Fitting a nanobody to the strands of a YolD-like protein

A surface built from strands poses a mixed chemical problem. Its hydrophobic side chains favor being covered, while its polar groups, backbone included, need new partners when water is displaced. Here that surface belongs to a YolD-like family protein from Bacillaceae, and the binder is a nanobody. All structures and changes in binding are computed, not measured.

Target sequence: MSIMPNEKAMDIQRSMSLAMEYQREISVIYLQNGQILHFIGFIHYWNEETDDIRIINTFGDIIRLKLDEVVILYVLEANSLNINTGHHNL

Starting nanobody: EVQLVESGGGLVQPGGSLRLSCAASGRTKLAIFMGWFRQAPGQEREFVALINTDDQGTDYSDSAKGRFTISRDNAKNTVYLQMNSLKPEDTGVYFCAAFVRGGLNRQYWGQGTQVTVSS

A model of the two together, with the target as the first chain:
């Protein structure tokens, strides 16, 4: 693999692959338009050639970002729905 | 819904240490991560350290690894950043952040505390 991305980008790609393979929610902190933003959801689409990423949460919200906009991406544990958003939300 | 107040900044010589504190109040149980970001004049805000509020797992920027330690006192709803071996390039305003579940753009910031590392 003759690529120029830093080790951080490769670690993020590996995490994204795992999250998609095992259908795991992710938490991403990203920089877009000069703002640090946060989103929790499932990776719906990742084009590895363009680095376009689309993530959707359980409320139906969608964000679109590029791989280089990701600051940190965590794959969340399947049983860490200790709160959750699903139990009663109002 | 989460209020964050930082303290502990100041002027210190290179090689010195500072301990920052971030007191959280309000609906703090919604936060799944808390952490520190910093911003030098004319630069974008950059990640420094993050702590997972459930399992206390931590993550650090490359520039912070080995020198800074984030920790949390759950009883006081306070997050700390111990900064050792400070360098002039660590100078900036340090912001505490809380990242919460639900919806778009659910994050909260404090007003920042100034850290200056200079001879």

Numbering runs sequentially along each chain, not by an antibody scheme, and substitutions are always in the binder. Initially, its CDR1 and CDR2 loops cover target S27, I29, H38, I40, I72 and Y74, its framework meets target I36, V71 and I72, and CDR3 lies along target L37 to I40. Each step modifies the working design, the best so far.

Step 1 substitutes F to W at position 33, G to P at position 103 and R to D at position 106. Predicted affinity goes up. In CDR1, F33 rests on target S27 and Y74, whereas the larger W33 covers target I29, I72 and Y74. In CDR3, P103 makes no lasting contact and position 106 still grazes target H38. The pose shifts, and binder Q107 moves its hydrogen bond from the backbone of target H38 to that of I36. Wider hydrophobic coverage may help, but no substitution is isolated. All three are kept.

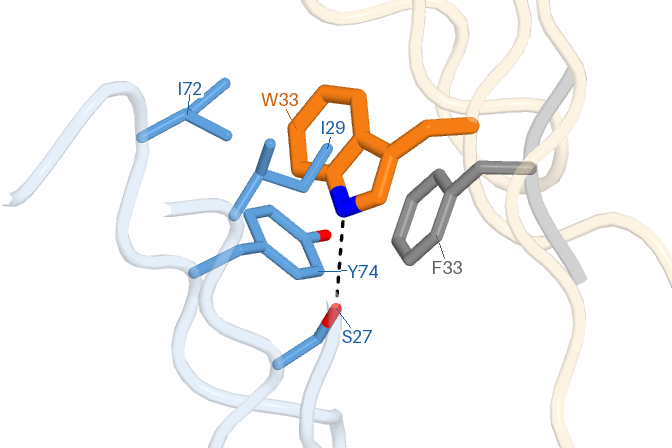
F to W at position 33 beside target S27, I29, I72 and Y74, with the old side chain gray, the new one orange and target residues blue. These views use one predicted model apiece and draw its polar contacts as dashes; the text goes by what most predictions agree on, which may be fewer bonds.

Step 2 substitutes L to R at position 30, R to Y at position 101 and N to A at position 105. The set is predicted to be strongly favorable for binding. Position 30 has no stable contact either way. In CDR3, position 101 trades a salt bridge with target E25 and packing on target I40 for contact with target L76. Binder A105 leaves target L37 but retains a backbone hydrogen bond to target H38 and fits against H38, F39 and I40. A methyl group plausibly sits closer to this strand than an amide can. This becomes the working design.

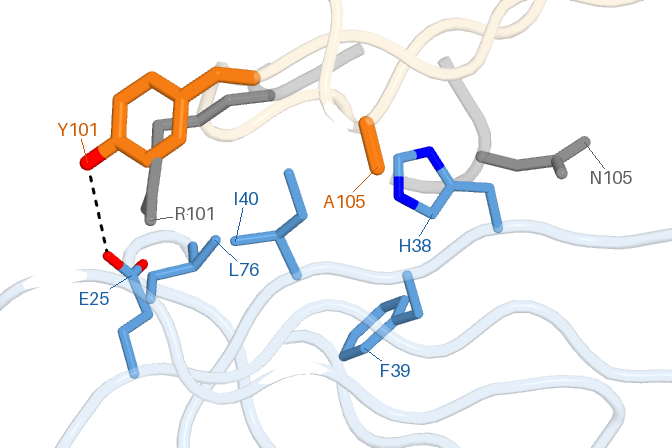
N to A at position 105 and R to Y at position 101 near target E25, H38, I40 and L76, with the old binder laid onto the new pose.

Step 3 substitutes I to F at position 32, D to Y at position 59 and P to Q at position 103. Against the working design, the prediction is a much poorer binder. Positions 32 and 103 keep their partners, but Y59 in CDR2 cannot make the aspartate's salt bridge to target K8, and binder A105 loses its backbone bond. These losses may outweigh new hydrogen bonds to target S27 and Y74. The set is dropped.

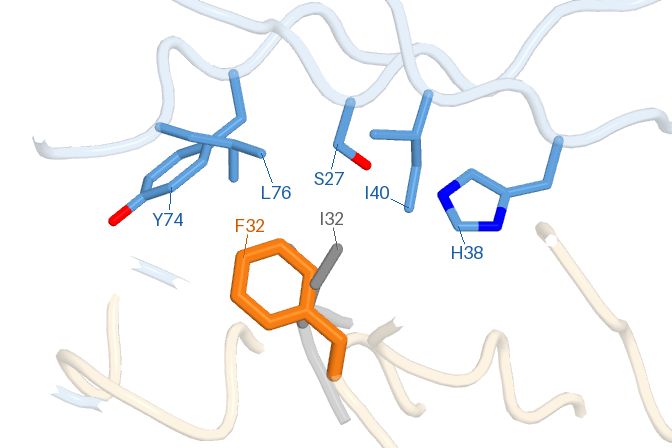
I to F at position 32 among target S27, Y74 and L76.

Step 4 substitutes Y to F at position 101, A to G at position 105 and D to G at position 106. The computed change in binding is a large decrease. No reliable pose emerges, so new contacts cannot be read. Adjacent glycines may loosen CDR3 where A105 holds the target strand. The working design stands.

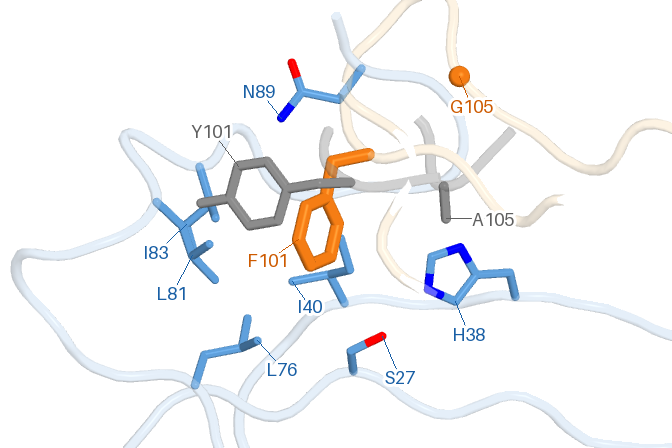
Y to F at position 101 and A to G at position 105 near target H38, I40 and L76.

Step 5 substitutes L to T at position 50, Y to T at position 101 and G to E at position 102. If tested, this variant is expected to fall far behind the working design. T50 in CDR2 gains firmer contact with target I72, T101 moves from target L76 to I40, and E102 finds no steady partner. Binder P103 leaves target F59 and binder A105 loses its backbone bond, suggesting a displaced CDR3. Nothing is kept.

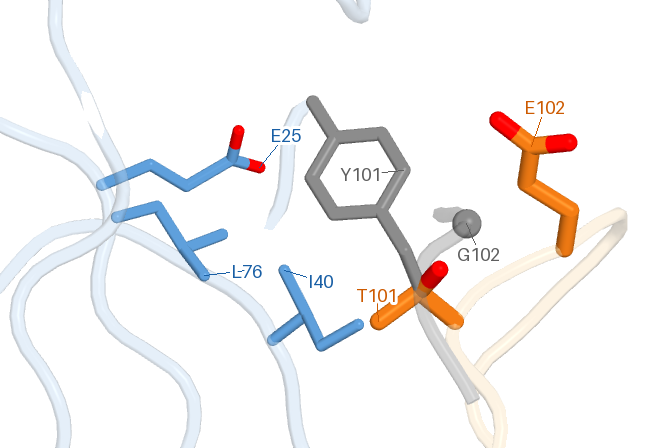
Y to T at position 101 and G to E at position 102 near target E25, I40 and L76.

Step 6 substitutes N to D at position 52, L to W at position 104 and D to L at position 106. Predicted affinity goes sharply down. In CDR2, N52 lies against target Y74, which D52 only brushes, perhaps because a carboxylate is costly to bury beside a ring. W104 still meets target F59 and L106 stays marginal, so the contacts explain little of so large a loss. The set is discarded.

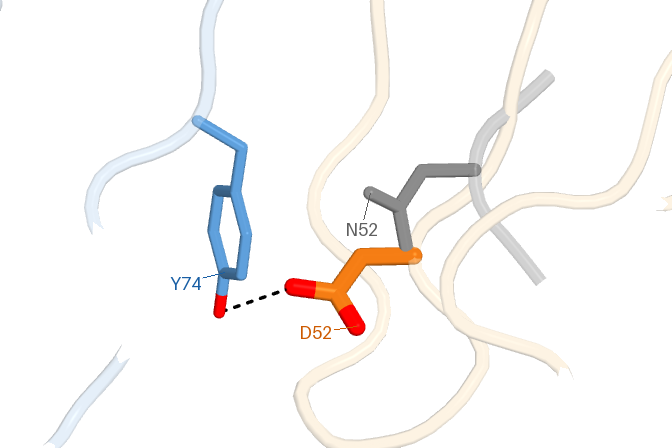
N to D at position 52 beside target Y74.

Step 7 substitutes F to K at position 99, Y to T at position 101 and D to Q at position 106. The combination is modelled as highly unfavorable for binding. It gives no trustworthy pose and is dropped. In the working design, F99 of CDR3 covers target I29, I36 and H38, a largely nonpolar patch that probably suits a charged lysine badly.

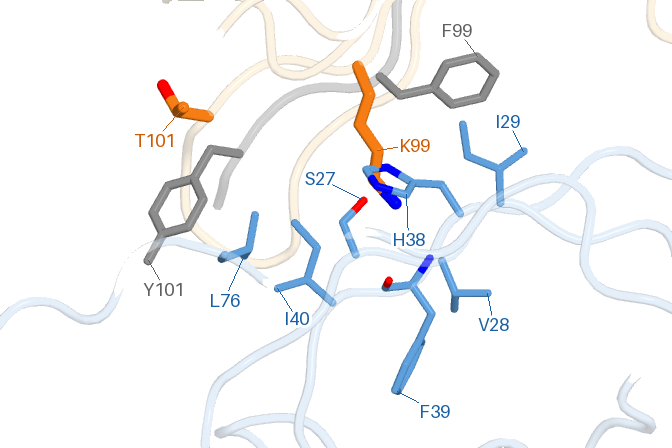
F to K at position 99 and Y to T at position 101, laid onto the earlier pose, near target I29, H38 and L76.

Step 8 substitutes I to P at position 32, D to T at position 59 and Y to R at position 101. These are predicted to leave a far weaker binder. Its placement is uncertain, but it lacks the charge that pairs with target K8 and replaces I32 and Y101, which both touch target L76. Proline may also distort CDR1. The working design is unchanged.

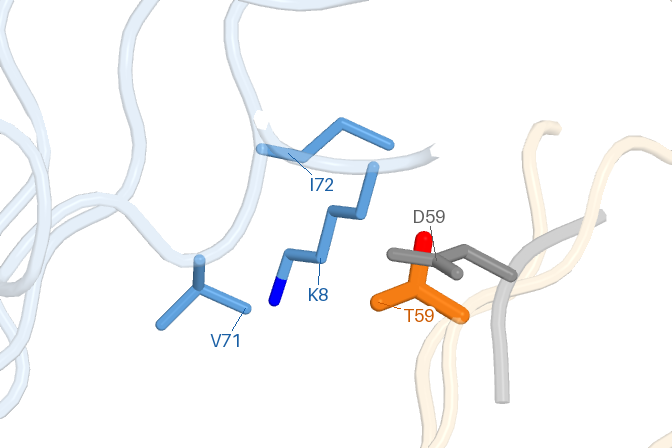
D to T at position 59 near target K8, V71 and I72.

Step 9 substitutes N to T at position 52, F to Y at position 99 and G to R at position 102. Computed binding shows a steep decrease. With no dependable pose, the cause is open: a hydroxyl may not fit near target I29, arginine may crowd target I40, or threonine may disturb contact with target Y74. None is retained.

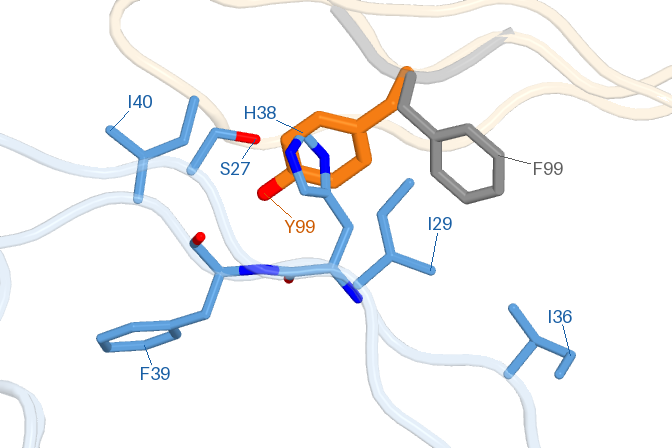
F to Y at position 99, laid onto the earlier pose, near target I29, I36 and H38.

Step 10 substitutes D to S at position 54, A to G at position 105 and Q to V at position 107. In a test, the variant is expected to trail the working design. Position 54 still skims target Y74, while position 107 exchanges its hydrogen bond to target I36 for packing on target H38. Binder G105 keeps the backbone bond but loses the packing on target H38, F39 and I40, suggesting that alanine's methyl group matters. The set is dropped.

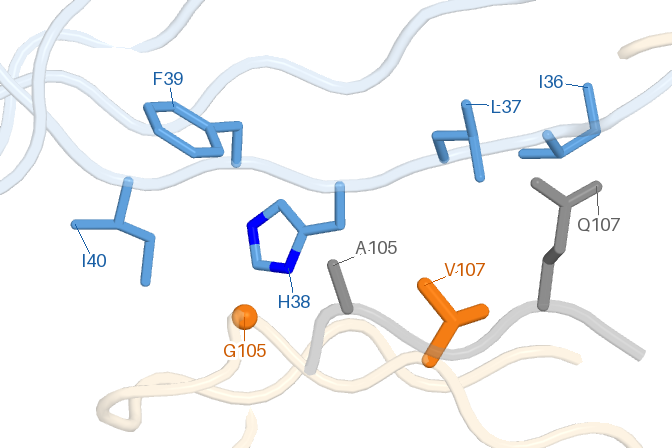
A to G at position 105 and Q to V at position 107 along target I36 to I40.

Step 11 substitutes D to S at position 54, F to L at position 99 and Y to F at position 101. Predicted affinity falls a long way. The complex cannot be placed reliably, though leucine may cover target I29 and H38 less well than a flat ring. The working design stays.

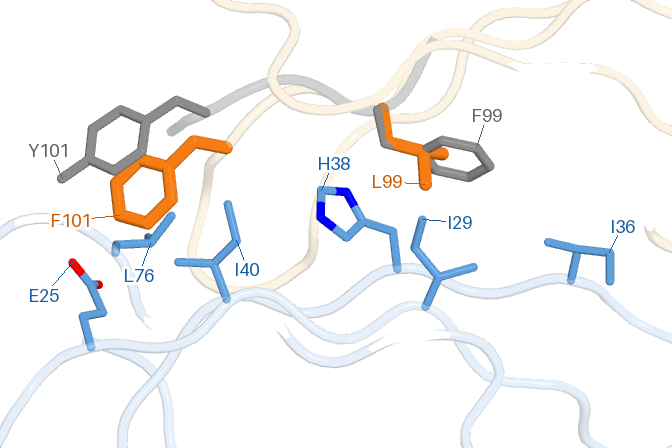
Y to F at position 101 and F to L at position 99, laid onto the earlier pose, near target I29, H38 and L76.

Step 12 substitutes I to V at position 32, Y to F at position 101 and L to F at position 104. Together they are predicted to be very unfavorable for binding. The shorter V32 keeps target Y74 but loses target S27 and L76. Binder F101 and F104 retain target L76 and F59, respectively. Thinner CDR1 packing or the missing tyrosine hydroxyl could contribute. Nothing carries forward.

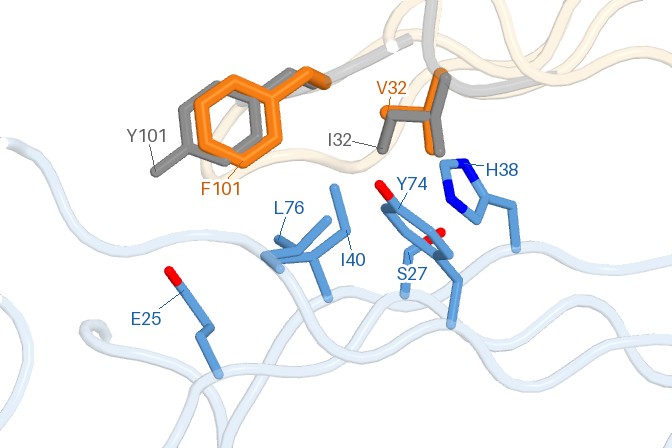
I to V at position 32 and Y to F at position 101 near target E25, S27, Y74 and L76.

Step 13 substitutes W to Q at position 33, Q to G at position 56 and Q to I at position 107. Against the working design, the prediction is a better binder. Q33 gives up target I29 and I72, keeps target Y74 and hydrogen bonds to target S27, while binder L50 and F47 take up target I29 and I72. I107 trades a hydrogen bond for packing along target I36, L37 and H38. Position 56 remains without steady contact. Binder D54 gains a hydrogen bond to target Y74, although binder I32 leaves that ring and binder L104 leaves target F59. Better matching of polar and nonpolar groups may explain the gain. All three enter the working design.

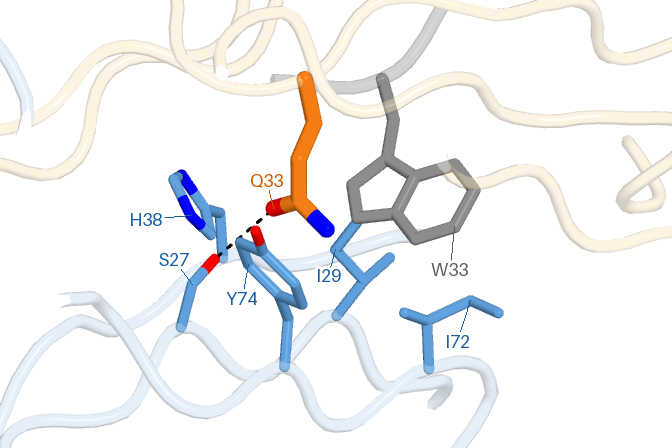
W to Q at position 33 among target S27, I29, I72 and Y74.

Step 14 substitutes F to L at position 99, G to S at position 102 and I to L at position 107. The modelled effect on binding is a large decrease. No convincing pose results. Both leucines preserve hydrophobicity, so shape may matter around target H38, or the loop may need glycine's flexibility. The set is discarded.

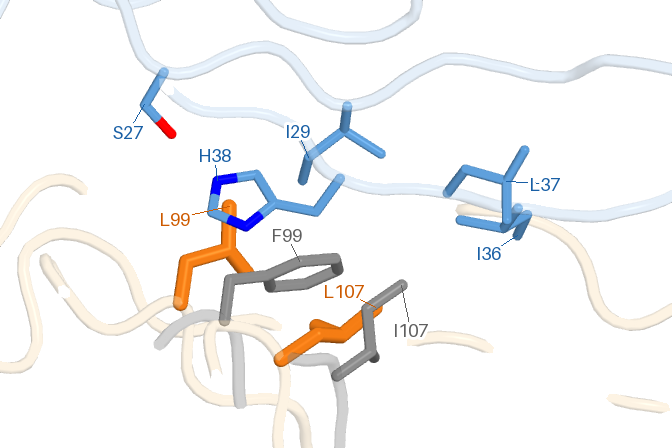
F to L at position 99 and I to L at position 107 near target I29, I36, L37 and H38.

Step 15 substitutes N to S at position 52, P to R at position 103 and D to Q at position 106. If tested, it is expected to come out behind the working design. Positions 52 and 106 keep their contacts. R103 stays on target F59 and gains a salt bridge to target D61, but loses proline's backbone hydrogen bond to target N57. The ion pair may not repay that bond and the lost rigidity. The working design stands.

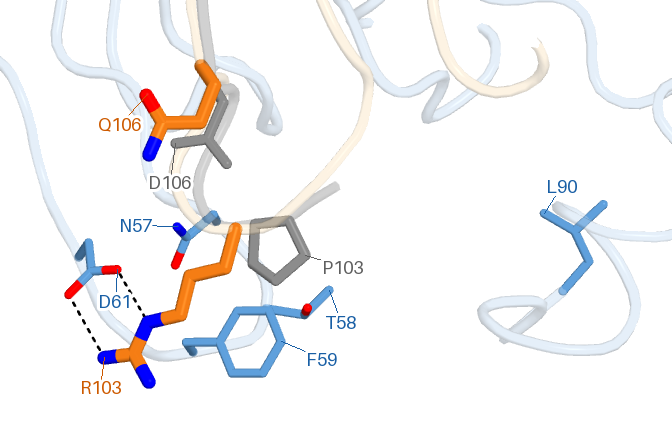
P to R at position 103 and D to Q at position 106, with target N57, F59 and D61.

Step 16 substitutes P to R at position 103, D to E at position 106 and I to T at position 107. Predicted affinity goes down. R103 makes the same trade and E106 remains peripheral. The smaller, more polar T107 hardly reaches target H38 and loses target I36 and L37, a plausible further cost. None is kept.

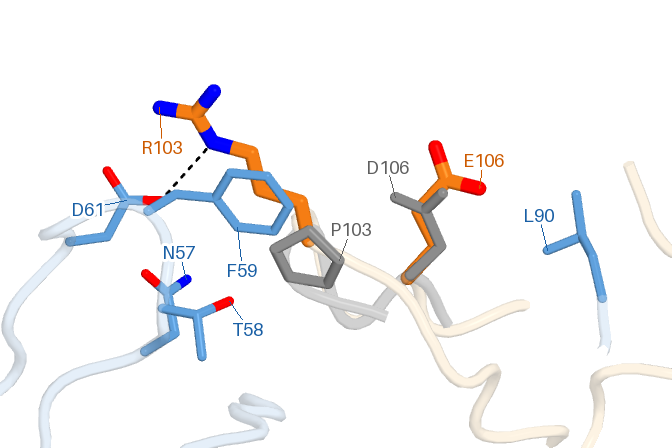
P to R at position 103 and D to E at position 106, with target N57, F59 and D61.

Step 17 substitutes D to W at position 55, F to Q at position 99 and Y to H at position 101. The set is computed to be strongly unfavorable for binding. Its pose is unresolved, and it is dropped. It removes the F99 ring and replaces side chains that hydrogen bond to target Y74 (from D55) and target E25 (from Y101), any of which could matter.

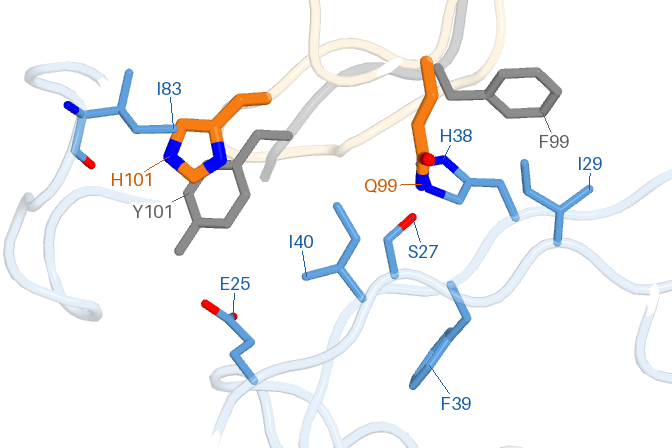
Y to H at position 101 and F to Q at position 99, laid onto the earlier pose, near target E25, I29, H38 and I40.

The best design overall combines steps 1, 2 and 13. Its interface is modelled confidently, and it is predicted to bind far better than the start.

Final sequence: EVQLVESGGGLVQPGGSLRLSCAASGRTKRAIQMGWFRQAPGQEREFVALINTDDGGTDYSDSAKGRFTISRDNAKNTVYLQMNSLKPEDTGVYFCAAFVYGPLADIYWGQGTQVTVSS

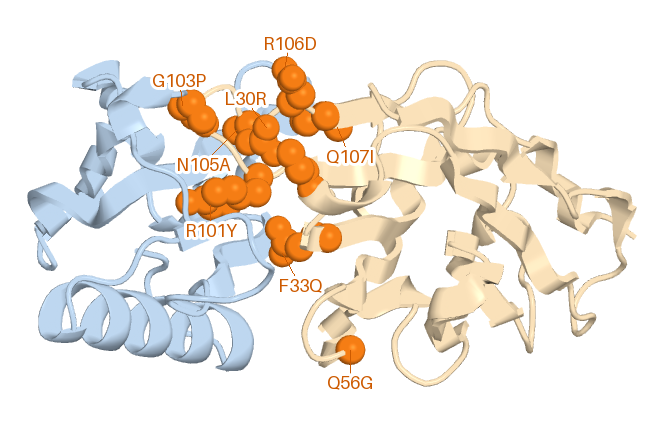
The whole final complex, with the target pale blue, the binder pale orange and side chains that differ from the start as orange spheres.

Because substitutions come in groups, preferences at single positions remain inferences. Along target I36 to I40, the predictions favor a closely fitted CDR3: phenylalanine at 99 over target I29 and H38, a small alanine at 105 with its backbone bonded to target H38, and a branched, nonpolar isoleucine at 107. They also favor tyrosine at 101, bonding to target E25 while covering target I40 and L76, and proline at 103 against target F59. Binder F37 and W109 cover target I36, and binder F47 and L50 cover target I72. Around target S27 and Y74, the favored partners are polar: binder Q33, N52, D54 and D55.

The predictions disfavor replacing binder F99, since every variant that does so lacks a reliable pose. They also weigh against glycine at 105, replacing the tyrosine at 101, and exchanging proline at 103 for arginine, even though it adds a salt bridge.